# Editing a minibinder against a Myxococcus GatB/YqeY domain-containing protein

The target is a GatB/YqeY domain-containing protein from Myxococcus.

Target sequence: MRTMQEWKTTLRAALKDALRTRSAPASAVLREVLAALDNAEAPDVSTAAPPPVEGTIAGSAEGLGSGEVPRLALTPEAVSAIIEREVRERRDAVALYVSLGKNDEANVLRAQLDVLLELQRK

Starting binder: SLSFEEIVRLIRTLFNAAKRRAKDRGGNARFYEDIVDEGLKKLRSAKLDPDEKKLIEKTVGEMEELRKKINSQ

Modelled complex:
Amino acid sequence: MRTMQEWKTTLRAALKDALRTRSAPASAVLREVLAALDNAEAPDVSTAAPPPVEGTIAGSAEGLGSGEVPRLALTPEAVSAIIEREVRERRDAVALYVSLGKNDEANVLRAQLDVLLELQRK
Amino acid sequence: SLSFEEIVRLIRTLFNAAKRRAKDRGGNARFYEDIVDEGLKKLRSAKLDPDEKKLIEKTVGEMEELRKKINSQ
């Protein structure tokens, strides 16, 4: 199972390729997925703001520097779940657009979905 | 030829996705809001029993409240 950093490296390389080939659907979905990982990784203000009182010198309690932020809490499983969510949401949107007769809109989403599914296979 | 229940499930899933994106930094909630609106329009124009009508109007109200929050920031 890929780590968050392995996923970010793969997504950034794919985005570079999508920009080079001027693939608008691919670059759009790749930017949105990178943003989703960034939002999930960012510390909650309520979580990051108050330093632990018991760790008045957080490094002394855990042997680490003060102000430790739990950004490393994104496990490979959590990253995989976010990618799967982005896939599932696009599958659902395609199904709804098709049921409404909006096939052009569904086809844009299918192109985005194909990008993500291919990356999951690598 | 999705059933009413299947279309409602899709709408609610995508509405939840829109809510999440509205809270994200730089999130694009409009992407899923638009399809949810189109789905709700289709269902509101259909012949619905009272329970179905109640569910759709509840979902419409939730969308309106989300849009107010987005527009007031």

All structures and outcomes here are computed predictions, not experimental measurements.

## Lysine in place of Thr13, glutamine in place of Arg25

Problem: Does moving a positive charge from the binder's loop to helix 1 help?

Solution: Predicted binding is about the same, so the starting design stays. Position 13 still grazes target Asp92. Gln25 loses the salt bridge to target Asp38 but keeps a backbone hydrogen bond to target Asn39, so that bridge seems dispensable.

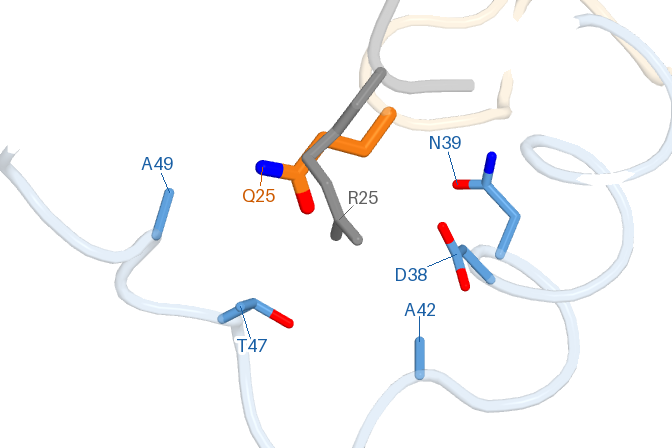
Glutamine in place of Arg25 near target Asp38 and Asn39, with the old side chain gray, the new orange and target residues blue. In every panel, a dashed line is a polar contact in that particular model; the description keeps to bonds found in a majority of the models.

## Serine in place of Asn28, alanine in place of Phe31, leucine in place of Ile35

Problem: What comes of reshaping helix 2?

Solution: This mutant is a better predicted binder and becomes the best design so far. Leu35, like isoleucine, rests against target Ala93, Leu96 and Tyr97. Ala31 gives up packing against target Leu109, and Ser28 has no steady partner. Elsewhere, binder Leu14 gains target Leu96, while binder Tyr32 eases off target Glu89. Leucine may fit this hydrophobic patch better, but no edit can be credited alone.

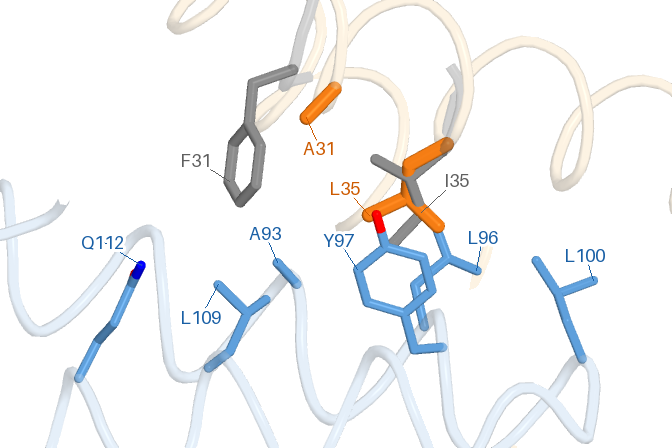
Leucine in place of Ile35 and alanine in place of Phe31, near target Tyr97 and Leu109.

## Leucine in place of Ile11, serine in place of Tyr32

Problem: What if helix 1 takes an isomer and helix 2 loses a ring?

Solution: The pair is expected to hurt badly and is dropped. Leu11 packs more closely against target Leu96, but binder Leu10 loses that contact. Ser32 abandons tyrosine's light touch on target Glu89, Arg90 and Ala93, so the ring may fill useful space.

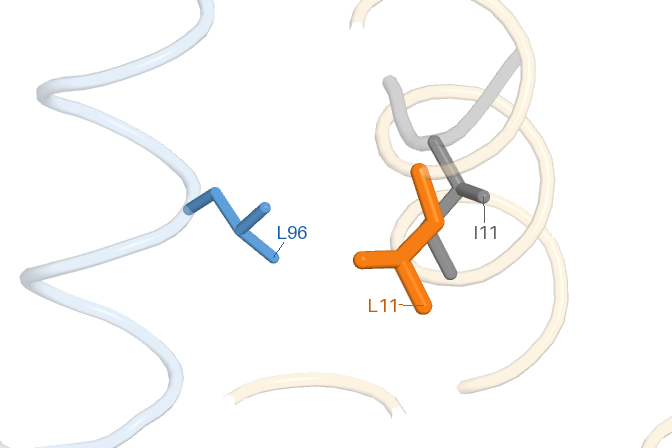
Leucine in place of Ile11, beside target Leu96.

## Proline in place of Arg9, aspartate in place of Arg20, alanine in place of Leu35

Problem: How does replacing two helix 1 arginines and shortening Leu35 turn out?

Solution: It gives a far poorer predicted binder, which is discarded. Position 9 loses its salt bridge to target Asp92, and position 20 those to target Glu86 and Glu89. Ala35 reaches only target Tyr97. Proline may also distort the helix, and aspartate probably suits this acidic surface poorly.

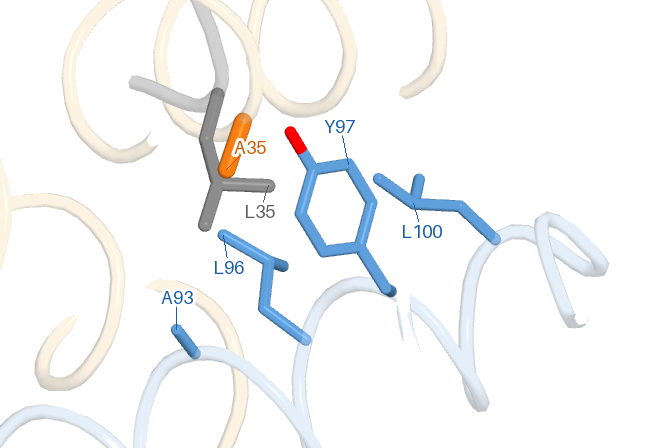
Alanine in place of Leu35, near target Ala93, Leu96 and Tyr97.

## Tyrosine in place of Leu10, histidine in place of Arg25, proline in place of Glu38

Problem: What do rings in both helices and their connecting loop do?

Solution: They are expected to hurt greatly, and none is kept. No reliable pose emerges. Leu10 had nestled against target Asp92, Ala95 and Leu96, and binder Glu38 against target Leu100 and Lys102. Tyrosine may crowd the first site, while proline may kink helix 2.

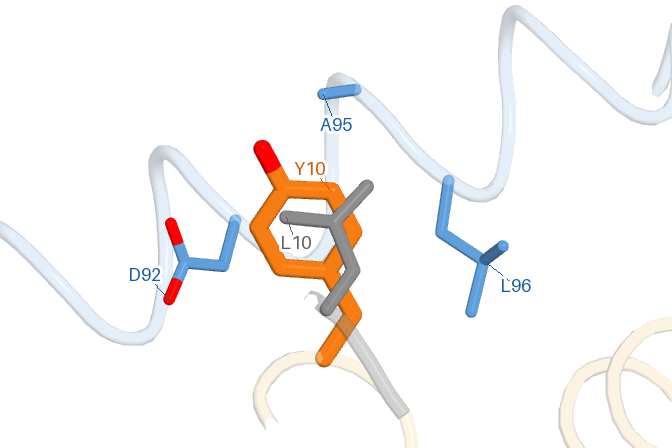
Tyrosine in place of Leu10, near target Asp92, Ala95 and Leu96.

## Asparagine in place of Asp24, histidine in place of Arg25, phenylalanine in place of Gly26

Problem: Does remodelling the end of helix 1 and the loop matter?

Solution: These edits are expected to help, and all carry forward. Where glycine had no steady contact, Phe26 lies against target Glu32 and Ala35. Binder Arg21 adds a salt bridge to target Glu89, and binder Ser28 a hydrogen bond to target Glu32. These gains plausibly outweigh the losses at target Asn39, which binder Asn24 only brushes and His25 releases.

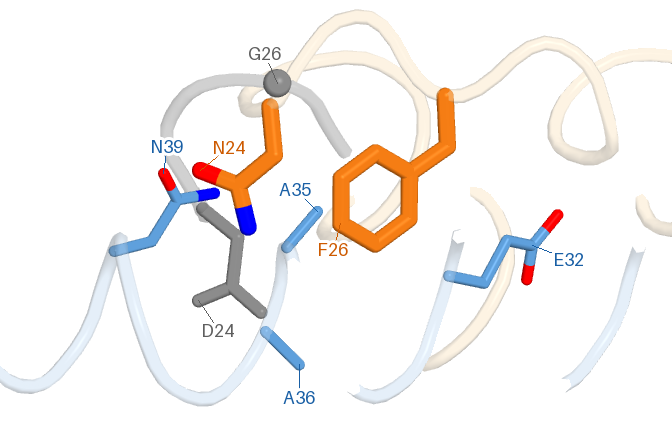
Phenylalanine in place of Gly26 and asparagine in place of Asp24, near target Glu32, Ala35 and Asn39, with the old binder overlaid on the new pose.

## Tyrosine in place of Leu10, lysine in place of Leu14, tyrosine in place of Phe26

Problem: Do more polar side chains suit helix 1 and the loop?

Solution: The mutant is a much poorer predicted binder and is set aside. Its placement is uncertain. Leu14 had covered target Asp92, Ala93 and Leu96, so lysine might bury a charge, though either tyrosine could contribute.

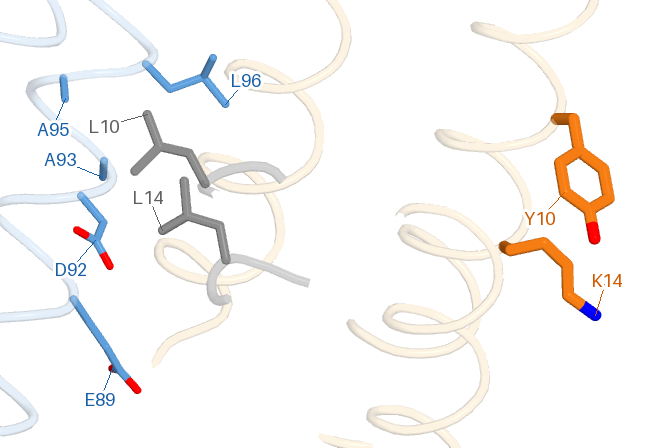
Tyrosine in place of Leu10 and lysine in place of Leu14, overlaid on the earlier pose near target Asp92 and Leu96.

## Glutamate in place of Ala17, lysine in place of Arg20, glutamate in place of Lys42

Problem: What happens when both helices become more negative?

Solution: The change is expected to hurt severely and is rejected. No dependable pose remains. Ala17 had sat against target Glu89, which would probably repel glutamate. Binder Lys42's hydrogen bonding to target Ser99 may also be lost.

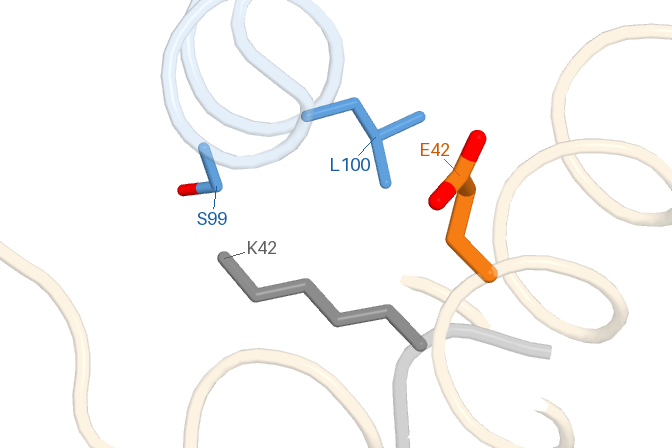
Glutamate in place of Lys42, near target Ser99 and Leu100.

## Isoleucine in place of Leu10, phenylalanine in place of Leu35

Problem: Can other hydrophobic residues replace a leucine in each helix?

Solution: Together they make a far poorer predicted binder, so the leucines stay. Both leucines had touched target Leu96, and the mutant cannot be placed reliably. Shape apparently matters as well as hydrophobicity at one or both sites.

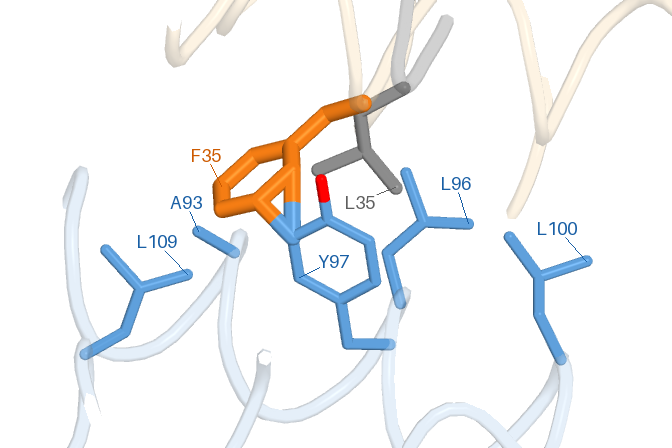
Phenylalanine in place of Leu35, near target Ala93, Leu96 and Tyr97.

## Serine in place of Ala17, phenylalanine in place of Arg20, glutamine in place of Arg21

Problem: How does helix 1 fare with less positive charge?

Solution: This set is expected to hurt considerably and is dropped. All three positions lose steady contact, including the salt bridges to target Glu32, Glu86 and Glu89, and the binder shifts. Charge pairing probably helps anchor it.

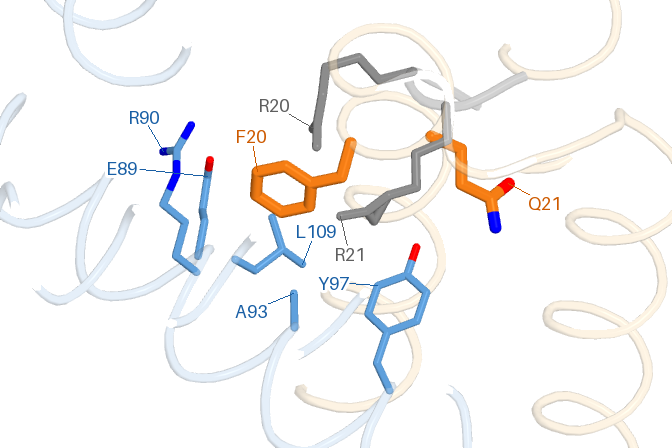
Phenylalanine in place of Arg20 and glutamine in place of Arg21, with target Glu89 and Arg90 and the old binder overlaid on the new pose.

## Phenylalanine in place of Arg20, histidine in place of Asn24, alanine in place of Glu38

Problem: How does Phe20 do with different companions, one in each helix?

Solution: Predicted binding hardly changes, and the edits are not adopted. Position 20 loses its salt bridges and Ala38 only skims target Lys102, while binder His24 hydrogen-bonds to target Asn39. Arg20 seems replaceable while Arg21 remains, although His24 may be compensating.

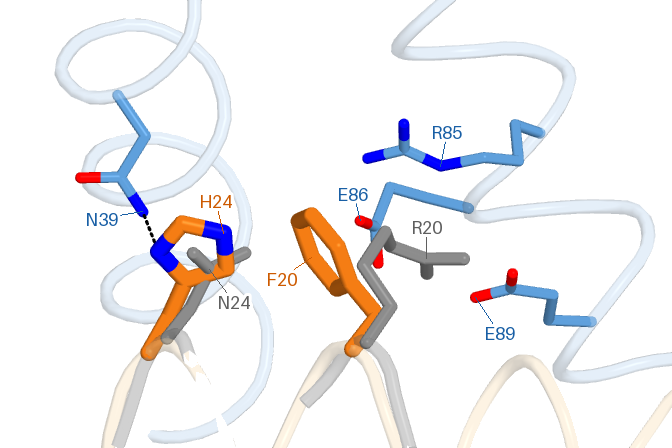
Phenylalanine in place of Arg20 and histidine in place of Asn24, near target Arg85 and Asn39.

## Histidine in place of Thr13, arginine in place of Ala17, valine in place of Leu35

Problem: What if helix 1 gains bulk while helix 2 sheds some?

Solution: A much poorer predicted binder results and is discarded. Its pose is unresolved. Arginine may not fit where alanine meets target Glu89, and valine may underfill the patch around target Leu96.

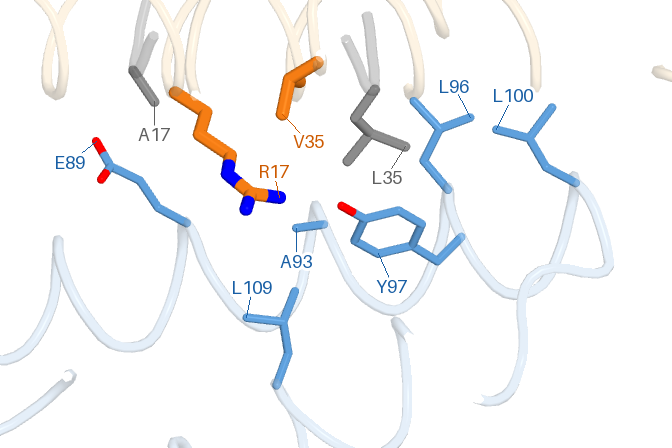
Valine in place of Leu35 and arginine in place of Ala17, overlaid on the earlier pose near target Glu89 and Leu96.

## Alanine in place of Leu10, aspartate in place of Ile11, arginine in place of Glu38

Problem: Does a less hydrophobic helix 1 combine well with a charge reversal in helix 2?

Solution: The combination is expected to hurt sharply and is not kept. With no trustworthy pose, the cause is conjecture: alanine may leave a gap beside target Leu96, and aspartate puts a charge near that nonpolar residue.

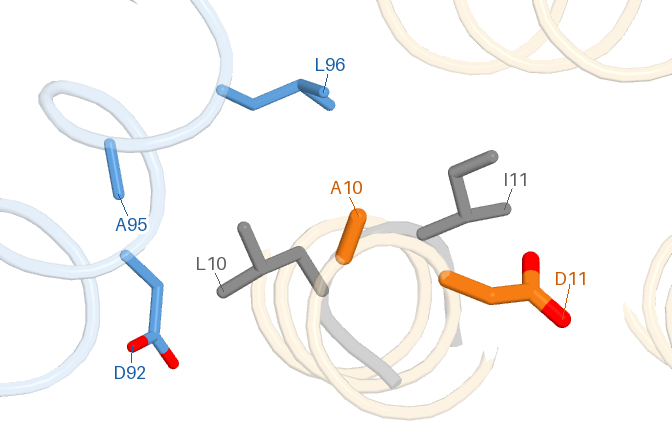
Alanine in place of Leu10 and aspartate in place of Ile11, overlaid on the earlier pose near target Ala95 and Leu96.

## Tyrosine in place of Leu2, arginine in place of Ala17

Problem: Are larger residues useful in the N-terminal loop and helix 1?

Solution: This mutant is a far poorer predicted binder and is rejected. It lacks a convincing pose. Leu2 had touched target Ala95. Arginine could in principle pair with target Glu89, yet every larger residue tried at binder position 17 accompanies a steep decline. Space may be tight, though no mutant isolates this.

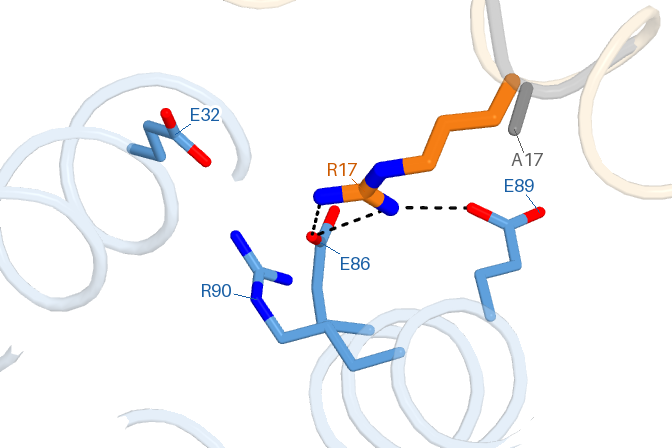
Arginine in place of Ala17, near target Glu86, Glu89 and Arg90.

## Proline in place of Gly27, valine in place of Leu40

Problem: What follows from proline at the start of helix 2 and valine further along?

Solution: The pair is expected to help and joins the best design so far. Neither position contacts the target steadily, before or after, so contacts do not explain the gain. Proline, often comfortable at a helix's start, may stiffen the backbone beside binder Phe26.

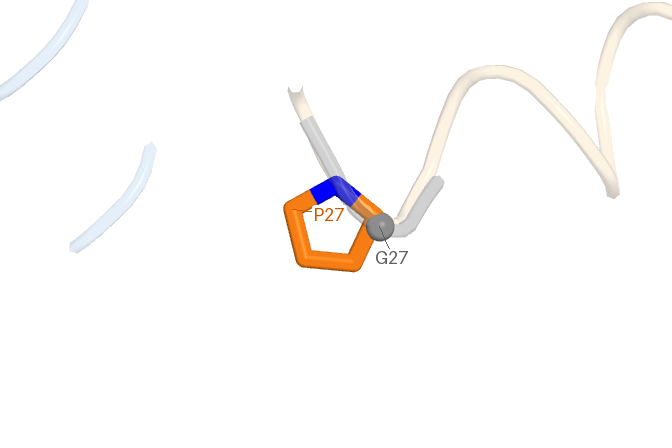
Proline in place of Gly27, with no target residue near enough to draw.

## Isoleucine in place of Leu14, lysine in place of Arg21, alanine in place of Lys42

Problem: Do conservative swaps in helix 1 and a trimmed side chain in helix 2 matter?

Solution: Expected binding is about level, so the best design so far stands. Ile14 keeps leucine's partners. Lys21 retains salt bridges to target Glu32 and Glu86, though not Glu89, suggesting that either positive residue serves. Ala42 loses the hydrogen bond to target Ser99 without evident cost.

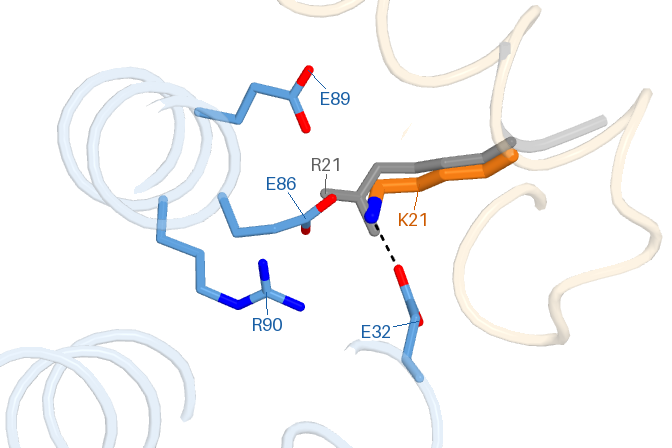
Lysine in place of Arg21, near target Glu32, Glu86 and Glu89.

## Tyrosine in place of Arg21, serine in place of Tyr32

Problem: What if helix 1 gains a tyrosine and helix 2 loses one?

Solution: The exchange is expected to hurt heavily and is dropped. Tyr21 trades arginine's salt bridges for a hydrogen bond to target Glu89, and binder position 32 lets go of target Ala93. Both losses may count, since Ser32 also appears in an earlier, much poorer mutant.

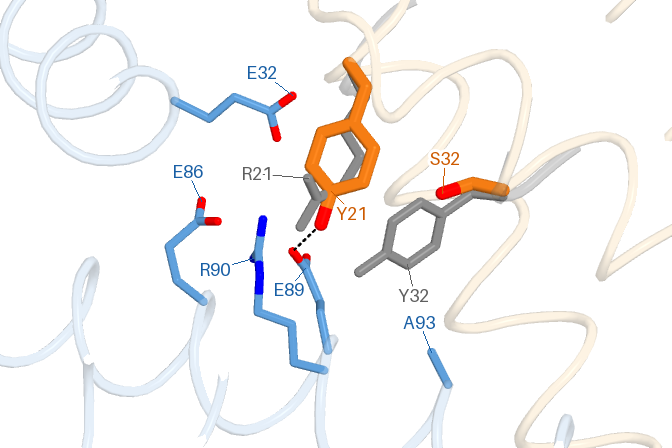
Tyrosine in place of Arg21 and serine in place of Tyr32, near target Glu89 and Ala93.

## Aspartate in place of Asn24, glycine in place of Phe26, arginine in place of Leu35

Problem: What does restoring two starting residues while adding a charge to helix 2 do?

Solution: It yields a much poorer predicted binder, which is not retained. No clear pose emerges. Glycine removes the ring that covered target Glu32, Ala35 and Ala36, and arginine probably suits target Ala93, Leu96 and Tyr97 poorly.

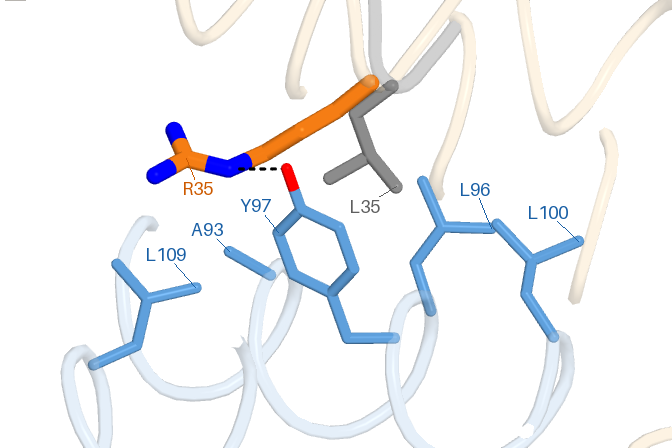
Arginine in place of Leu35, near target Ala93, Leu96 and Tyr97.

## What this target wants from a binder

The overall best design is a far better predicted binder than the start. It carries Asn24, His25, Phe26, Pro27, Ser28, Ala31, Leu35 and Val40.

Final sequence: SLSFEEIVRLIRTLFNAAKRRAKNHFPSARAYEDLVDEGVKKLRSAKLDPDEKKLIEKTVGEMEELRKKINSQ

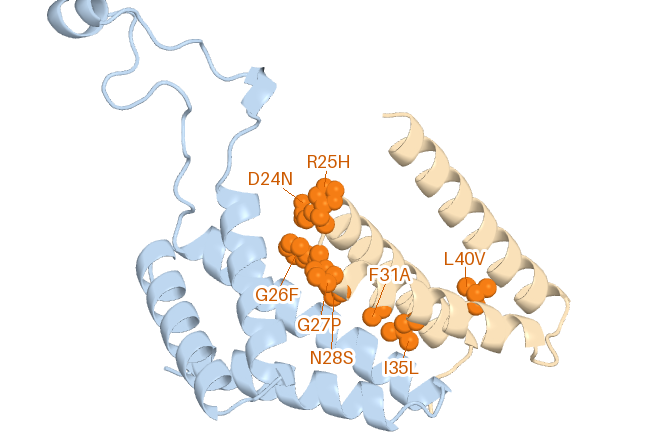
The final complex, with the target pale blue, the binder pale orange and side chains that differ from the start as orange spheres.

Because edits come in groups, each position's role is inferred. The predictions favor leucine at binder positions 10 and 35, and leucine or isoleucine at 14, covering the patch around target Leu96. They favor arginine or lysine at binder position 21, facing target Glu32 and Glu86, and a small alanine at binder position 17. Binder Phe26 and Tyr32 supply aromatic packing, and Pro27 with Val40 may support the fold. Binder Arg20, Glu38 and Lys42 appear more negotiable.

The predictions disfavor charged or ill-fitting residues on the hydrophobic patch, acidic residues facing the target's glutamates, loss of the charge at binder position 21 or the ring at 32, and proline in mid-helix.